# A nanobody against a TfoX N-terminal domain protein

Our target is a TfoX N-terminal domain-containing protein from the bacterial candidate phyla. The site lies along its C-terminal helix and extends onto a neighboring helix and loop. Every structure and every effect on binding here comes from computation, with no experiment behind it.

Here is the target: MKDLRLAFESEVLSWPHVTTRFMFGCLAYMLKGKLFAFFVDDSVVITQLDNESRESLAAEHEAFAFESKGKTIGGWMQVVVADCSELEEIMDYVRKSYAAALAKA

And here is the starting nanobody: QVQLVESGGGLVQAGGSLRLSCAASGSTSGIYLYGWYRQAPGKQRDFLAVILDNGNRNYADSVKGRFTISRDNAKNTAYLQMNSLKVEDTAVYYCAALVFSSPKPFYWGQGTQVTVSS

Modelled complex:
Amino acid sequence: MKDLRLAFESEVLSWPHVTTRFMFGCLAYMLKGKLFAFFVDDSVVITQLDNESRESLAAEHEAFAFESKGKTIGGWMQVVVADCSELEEIMDYVRKSYAAALAKA
Amino acid sequence: QVQLVESGGGLVQAGGSLRLSCAASGSTSGIYLYGWYRQAPGKQRDFLAVILDNGNRNYADSVKGRFTISRDNAKNTAYLQMNSLKVEDTAVYYCAALVFSSPKPFYWGQGTQVTVSS
Repeated sequence: MKDLRLAFESEVLSWPHVTTRFMFGCLAYMLKGKLFAFFVDDSVVITQLDNESRESLAAEHEAFAFESKGKTIGGWMQVVVADCSELEEIMDYVRKSYAAALAKA
Repeated sequence: QVQLVESGGGLVQAGGSLRLSCAASGSTSGIYLYGWYRQAPGKQRDFLAVILDNGNRNYADSVKGRFTISRDNAKNTAYLQMNSLKVEDTAVYYCAALVFSSPKPFYWGQGTQVTVSS
């Protein structure tokens, strides 16, 4: 699972203007102060998805609403990543989240 | 992969207009967004504008109201209409594309020079 985290981080940090901030016990990935994703345990958390993308993610992967301290954070999806092939599929959703953050700046 | 070629740069007087084009070729079906960036000598590459596949757009504050991004998906081309140009708009302008289902997600053009004279 360390290899999955490193692969995720390597791609995300290569994207224009990505910065990091420590949150939720891990590094969170930001665009102009807007959180768009982070990697925690064996999961990717994706924060800037529209309803259709959240439904598609939940239909195709082991995905559920992210919870912090027992509370669901609305619109945030946690996706369990089994292997590198699944990470590749999930990265399109991370790219969508990044693009949404860019379009809101 | 994807290749991006910018065109339409040149010399223009302050207050003038210029239209940049970004033609995409190769495996273009996965292009989700086009972006325009610029870099002045000695400066970082700055974000200017983005347009998503669904038509959502955003602009840097410095160009809002003066610049308009658009795309023609049938031609795999993005455009930047630049009006009311200022000397401080002088830079190399770069097109970017974000491509889905690709091992290399971001592509950049080689840039086109825009020079605004007073």

Positions are numbered sequentially along each chain, with no antibody scheme. The target's C-terminal helix presents charged D92, R95 and K96, followed by the more hydrophobic Y98, A99, L102 and A103. Nearby lie its E11 and a loop carrying W15, P16 and H17. The binder's CDR3 meets the charged stretch and that loop, CDR1 sits beside the target's K96 and A99, and CDR2 covers the end of the helix.

## CDR3 and the charged stretch

We begin with L to Y at position 98 and F to A at position 100, and computed binding goes down sharply. Originally, both binder residues lie against the target's R95, and F100 also covers its D92 and K96. The candidate has no reliable pose, so we cannot tell whether added bulk or lost surface matters more.

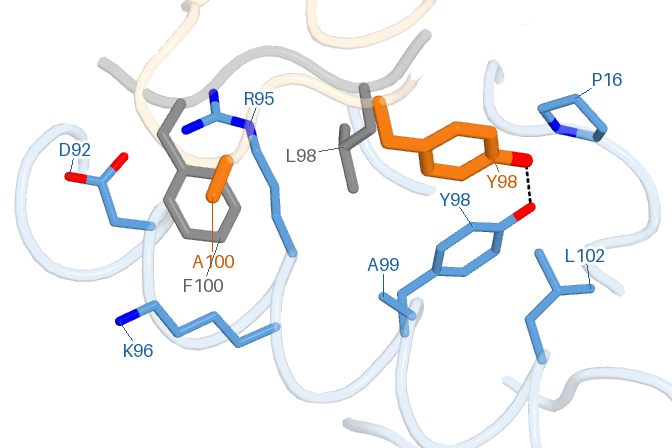
L to Y at 98 and F to A at 100 near the target's D92, R95 and K96, with old side chains gray, new ones orange and target residues blue. Throughout, dashed lines are the polar contacts of just the one model drawn; the text counts only contacts that most of the models share.

Next come S to N at position 101 and P to G at position 105, and predicted affinity increases. The binder's N101 keeps a backbone hydrogen bond to the target's D92, though the serine's additional bond is gone. Where proline leaned on the target's E11 and R95, glycine makes a backbone hydrogen bond to E11, and the binder's V99 gains one to R95. Perhaps a more flexible loop settles closer, though neither substitution is tested alone. Both carry forward into the best design so far.

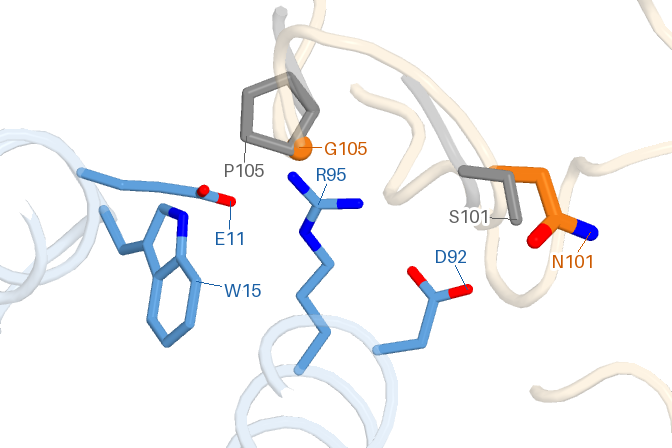
S to N at 101 and P to G at 105, with the target's E11, W15, D92 and R95.

V to I at position 99 is computed to be strongly unfavorable. Valine's backbone bonds to the target's R95, whereas isoleucine only grazes D92 and R95. The binder's F100 also loses R95, and its G105 loses E11, suggesting that one extra carbon displaces much of the loop.

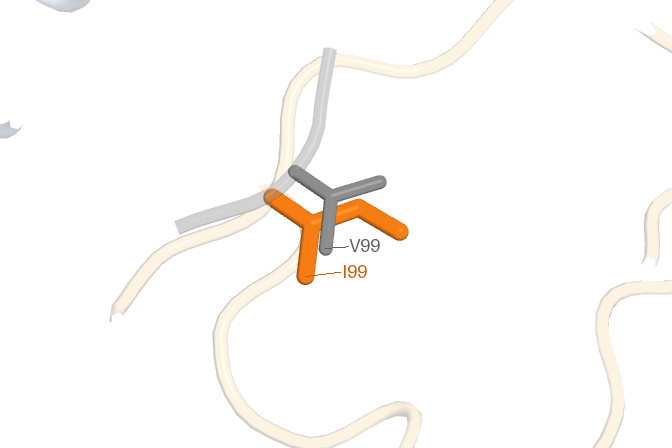
V to I at 99, with no target residue close enough to be drawn.

## Around the middle of the helix

In CDR1, Y to E at position 32 is expected to hurt badly. Tyrosine rests on the target's K96 and A99. Glutamate could in principle pair with that lysine, but no dependable pose emerges, possibly because the ring's broad surface is missed.

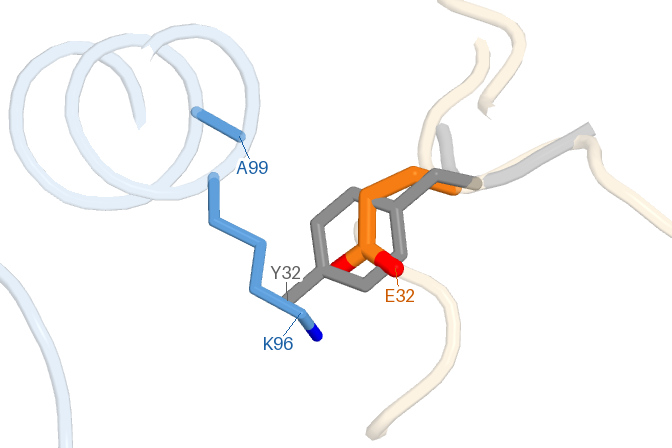
Y to E at 32, beside the target's K96 and A99.

With L to I at position 52 and L to G at position 98, predicted affinity decreases steeply. In CDR2, isoleucine keeps leucine's contact with the target's A103 and adds A99. In CDR3, glycine gives up the packing on R95. The binder's Y32 shifts from K96 to R95, its L33 reaches the target's Y98, and the backbone bonds from its V99 and G105 disappear. Removing the side chain at 98 may unsettle CDR3, but the pair does not isolate that effect.

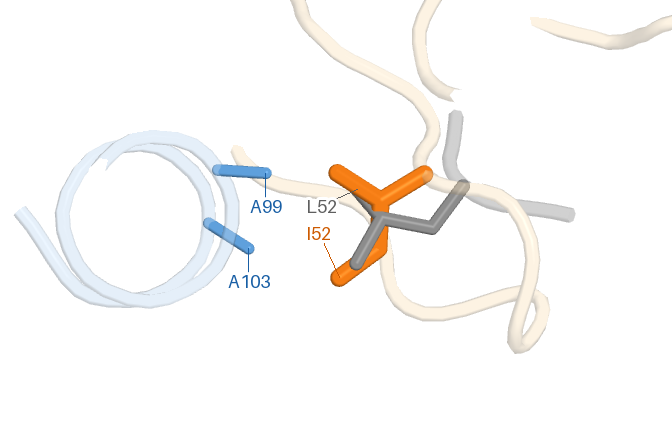
L to I at 52, with the target's A99 and A103.

## CDR1, CDR3 and the tryptophan-proline patch

Now take Y to T at position 32 with F to I at position 106: computed binding goes far down. The binder's F106 in CDR3 normally nestles against the target's W15, P16 and Y98, a ring-rich patch well suited to phenylalanine. This candidate trades both aromatic rings for smaller, branched side chains and cannot be placed with confidence.

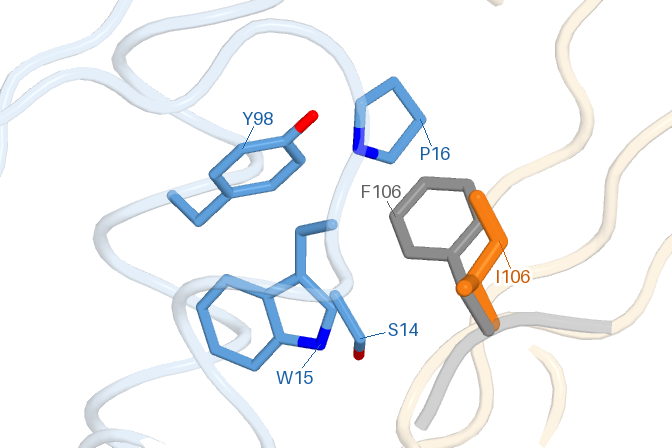
F to I at 106, laid onto the earlier design's pose, near the target's W15, P16 and Y98.

Y to P at position 32 with F to W at position 106 is also expected to hurt greatly. Proline removes the ring that covers the target's K96 and constrains CDR1, while tryptophan asks for more room beside W15 and P16. With the pose uncertain, either could be responsible.

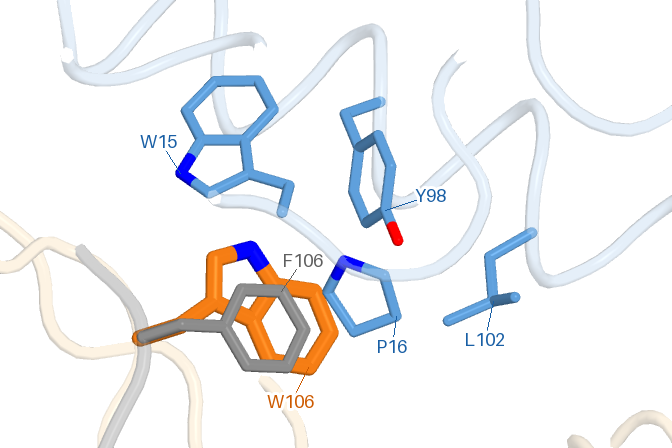
F to W at 106, laid onto the earlier design's pose, with the target's W15, P16, Y98 and L102.

For N to Q at position 101 with F to L at position 106, predicted affinity decreases markedly. Glutamine lengthens a residue whose backbone bonds to the target's D92, and leucine replaces the flat ring against W15 and P16. No trustworthy pose results, so contacts cannot explain the loss.

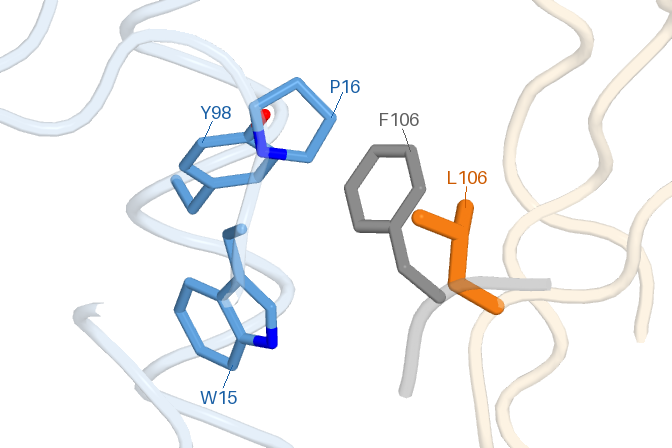
F to L at 106, facing the target's W15, P16 and Y98.

Pairing Y to E at position 32 with F to Y at position 106 is computed to be very unfavorable, again without a convincing pose. Tyrosine adds only a hydroxyl to the ring facing the target's W15 and P16. But the glutamate already causes a large drop alone, so we learn little about that hydroxyl.

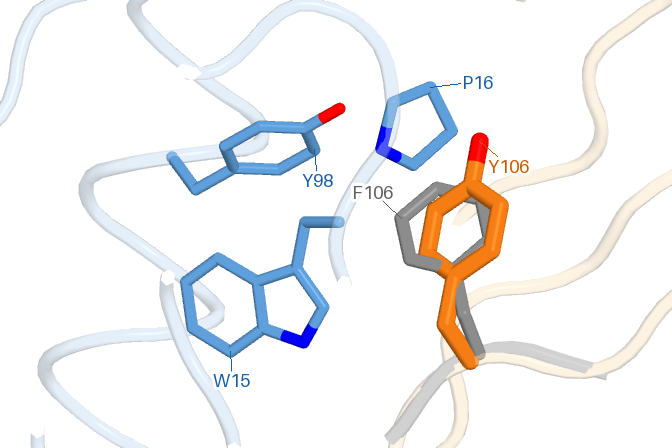
F to Y at 106, with the target's W15, P16 and Y98.

## Along the C-terminal helix

In CDR2, N to D at position 58 sends computed binding down a long way, leaving the pose unresolved. Asparagine touches the target's A103 and hydrogen-bonds to the backbone of its L102 and A105. Carbonyl oxygens are exposed at the end of a helix, and an amide can donate hydrogen bonds to them. Aspartate cannot, which plausibly explains the loss.

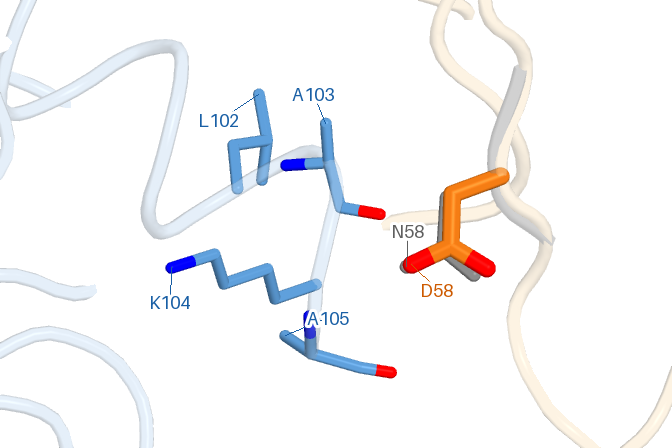
N to D at 58, laid onto the earlier design's pose, beside the target's L102, A103, K104 and A105.

Back in CDR3, F to L at position 100 is expected to help. Leucine covers the same target residues as phenylalanine, D92, R95 and K96, and the binder's L52 now also reaches A99. Arginine and lysine have hydrocarbon stems, which a compact aliphatic side chain may fit more comfortably. This substitution joins the best design so far.

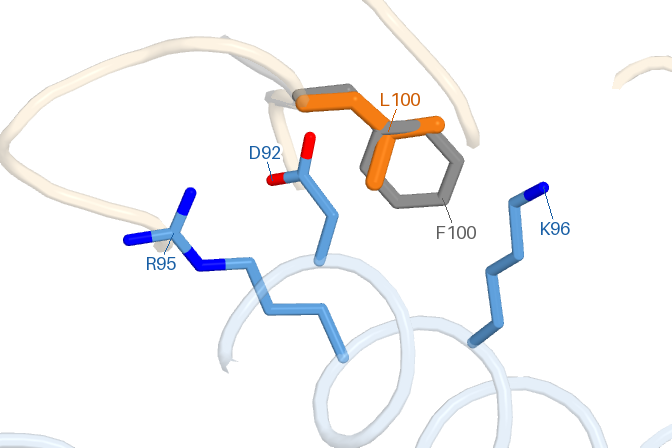
F to L at 100, against the target's D92, R95 and K96.

L to V at position 52 leaves predicted affinity about the same. Leucine contacts the target's A99 and A103, while the shorter valine merely brushes A103. That packing apparently contributes little, and leucine stays.

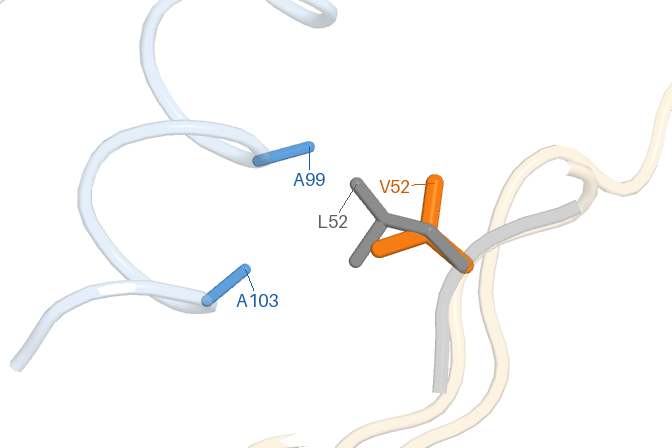
L to V at 52, near the target's A99 and A103.

V to Y at position 50 with L to P at position 98 is computed to be highly unfavorable. The valine in CDR2 sits against the target's L102, where a tyrosine might be crowded. Proline replaces the leucine on R95 and could distort the base of CDR3. Without a credible pose, both remain guesses.

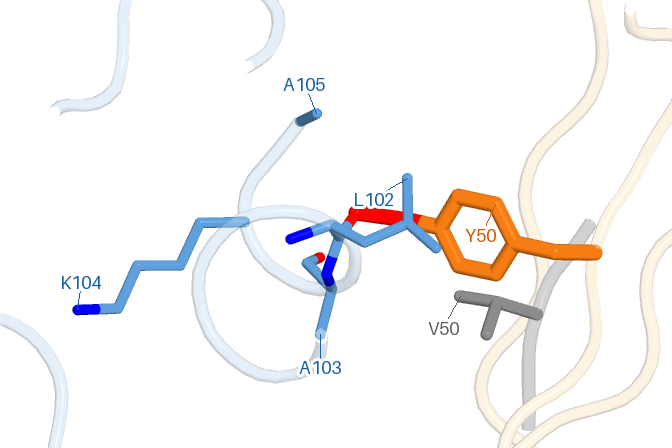
V to Y at 50, with the target's L102, A103, K104 and A105.

With N to H at position 101, computed binding is essentially unchanged. Histidine keeps the backbone hydrogen bond to the target's D92 and adds a side-chain bond, yet brings no clear gain, perhaps because water competes for such partners. Asparagine remains.

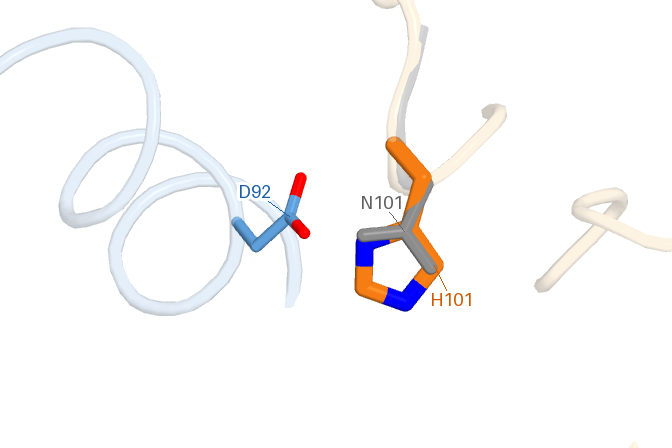
N to H at 101, beside the target's D92.

N to I at position 58 with V to D at position 99 makes predicted affinity decrease drastically, and the pose becomes unreliable. Isoleucine, like aspartate earlier, has no side-chain donor for the target's L102 and A105 backbone. The aspartate at 99 brings charge where valine's backbone holds the target's R95. Either change could contribute.

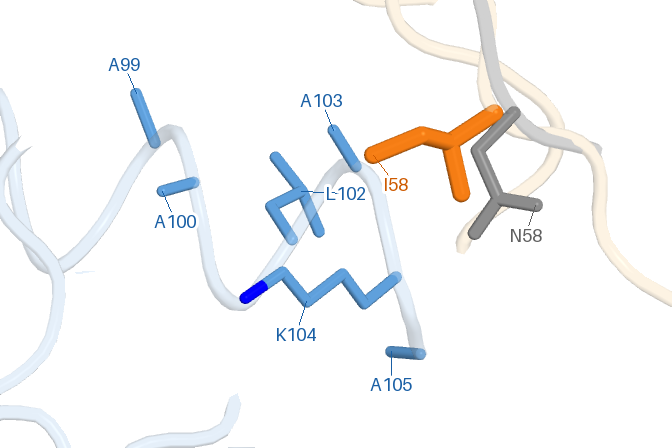
N to I at 58, laid onto the earlier design's pose, near the target's A99, L102, A103 and A105.

## CDR1 and the outer stretch of CDR3

We return to Y to E at position 32 with F to Y at position 106, now with leucine at 100, and computed binding goes down, though less severely than before. This time there is a pose. The binder's E32 swaps packing on the target's K96 and A99 for a salt bridge to K96, its Y106 stays on W15 and P16, and its L33 reaches the target's Y98. However, backbone bonds are lost from the binder's R45 to H17 and from its G105 to E11. The new charge pair evidently does not cover the losses.

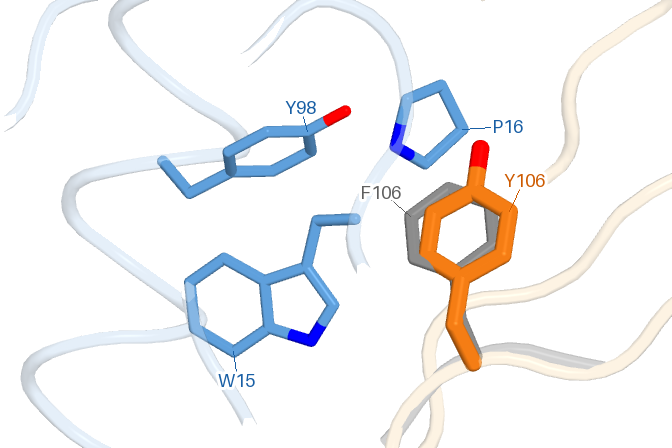
F to Y at 106, next to the target's W15, P16 and Y98.

K to R at position 104 is computed to be about neutral. Both side chains only skim the target's E11 and R95, so this binder position seems peripheral. We keep lysine.

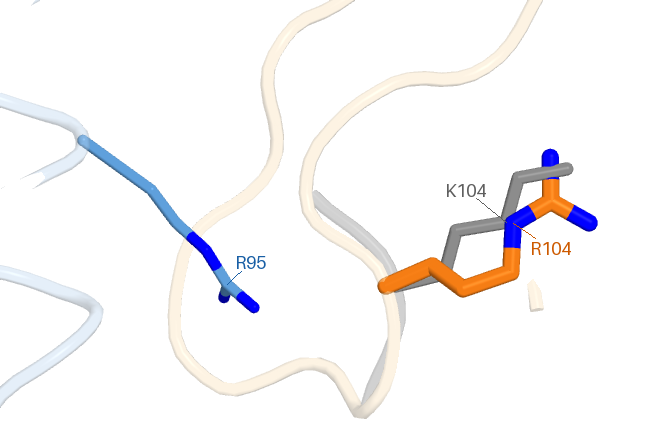
K to R at 104, near the target's R95.

S to Q at position 102 is expected to make little difference. Either residue bonds to the target's R95 through its backbone, which may be why the side chain hardly matters. The binder's P103 gains a backbone bond to R95 without clear benefit, and serine stays.

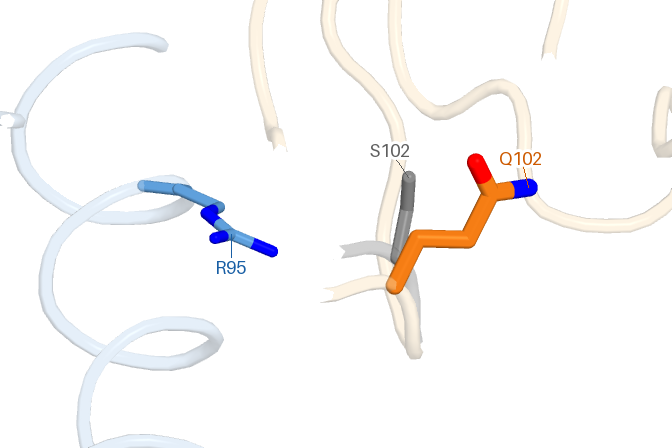
S to Q at 102, with the target's R95.

## What this target wants

The best design overall carries F to L at position 100, S to N at position 101 and P to G at position 105. Its predicted affinity is far above that of the start, and its modelled interface is confident.

Here is its sequence: QVQLVESGGGLVQAGGSLRLSCAASGSTSGIYLYGWYRQAPGKQRDFLAVILDNGNRNYADSVKGRFTISRDNAKNTAYLQMNSLKVEDTAVYYCAALVLNSPKGFYWGQGTQVTVSS

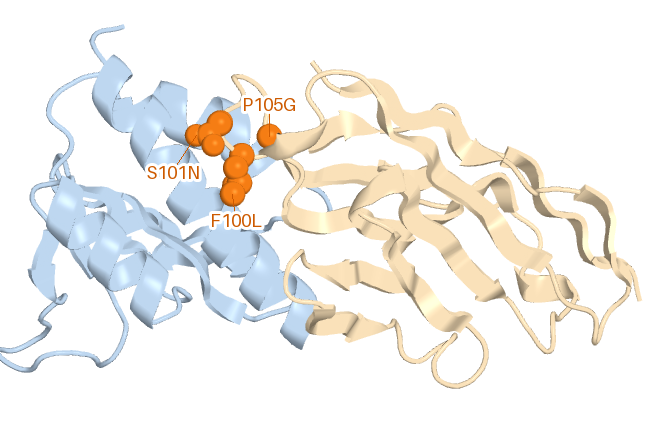
The final complex, with the target pale blue, the binder pale orange and side chains that differ from the start as orange spheres.

The predictions favor a CDR3 whose backbone hydrogen-bonds to the target's D92, R95 and E11. In the binder, that goes with valine at 99, leucine at 100, and glycine at 105 alongside asparagine or histidine at 101. They also favor tyrosine at 32 over the target's K96 and A99, and asparagine at 58 as a donor to the end of the helix.

Leucine at 98, valine at 50 and phenylalanine at 106 are worth keeping as hydrophobic contacts, although they are only ever changed in pairs. The framework's Y37, R45, F47 and W108 complete the modelled interface, untested. Binder positions 52, 102 and 104 tolerate the single substitutions tried.

The predictions argue against acids at 32 or 58, against extra bulk at 99, and against assuming that one more hydrogen bond or salt bridge makes a better design.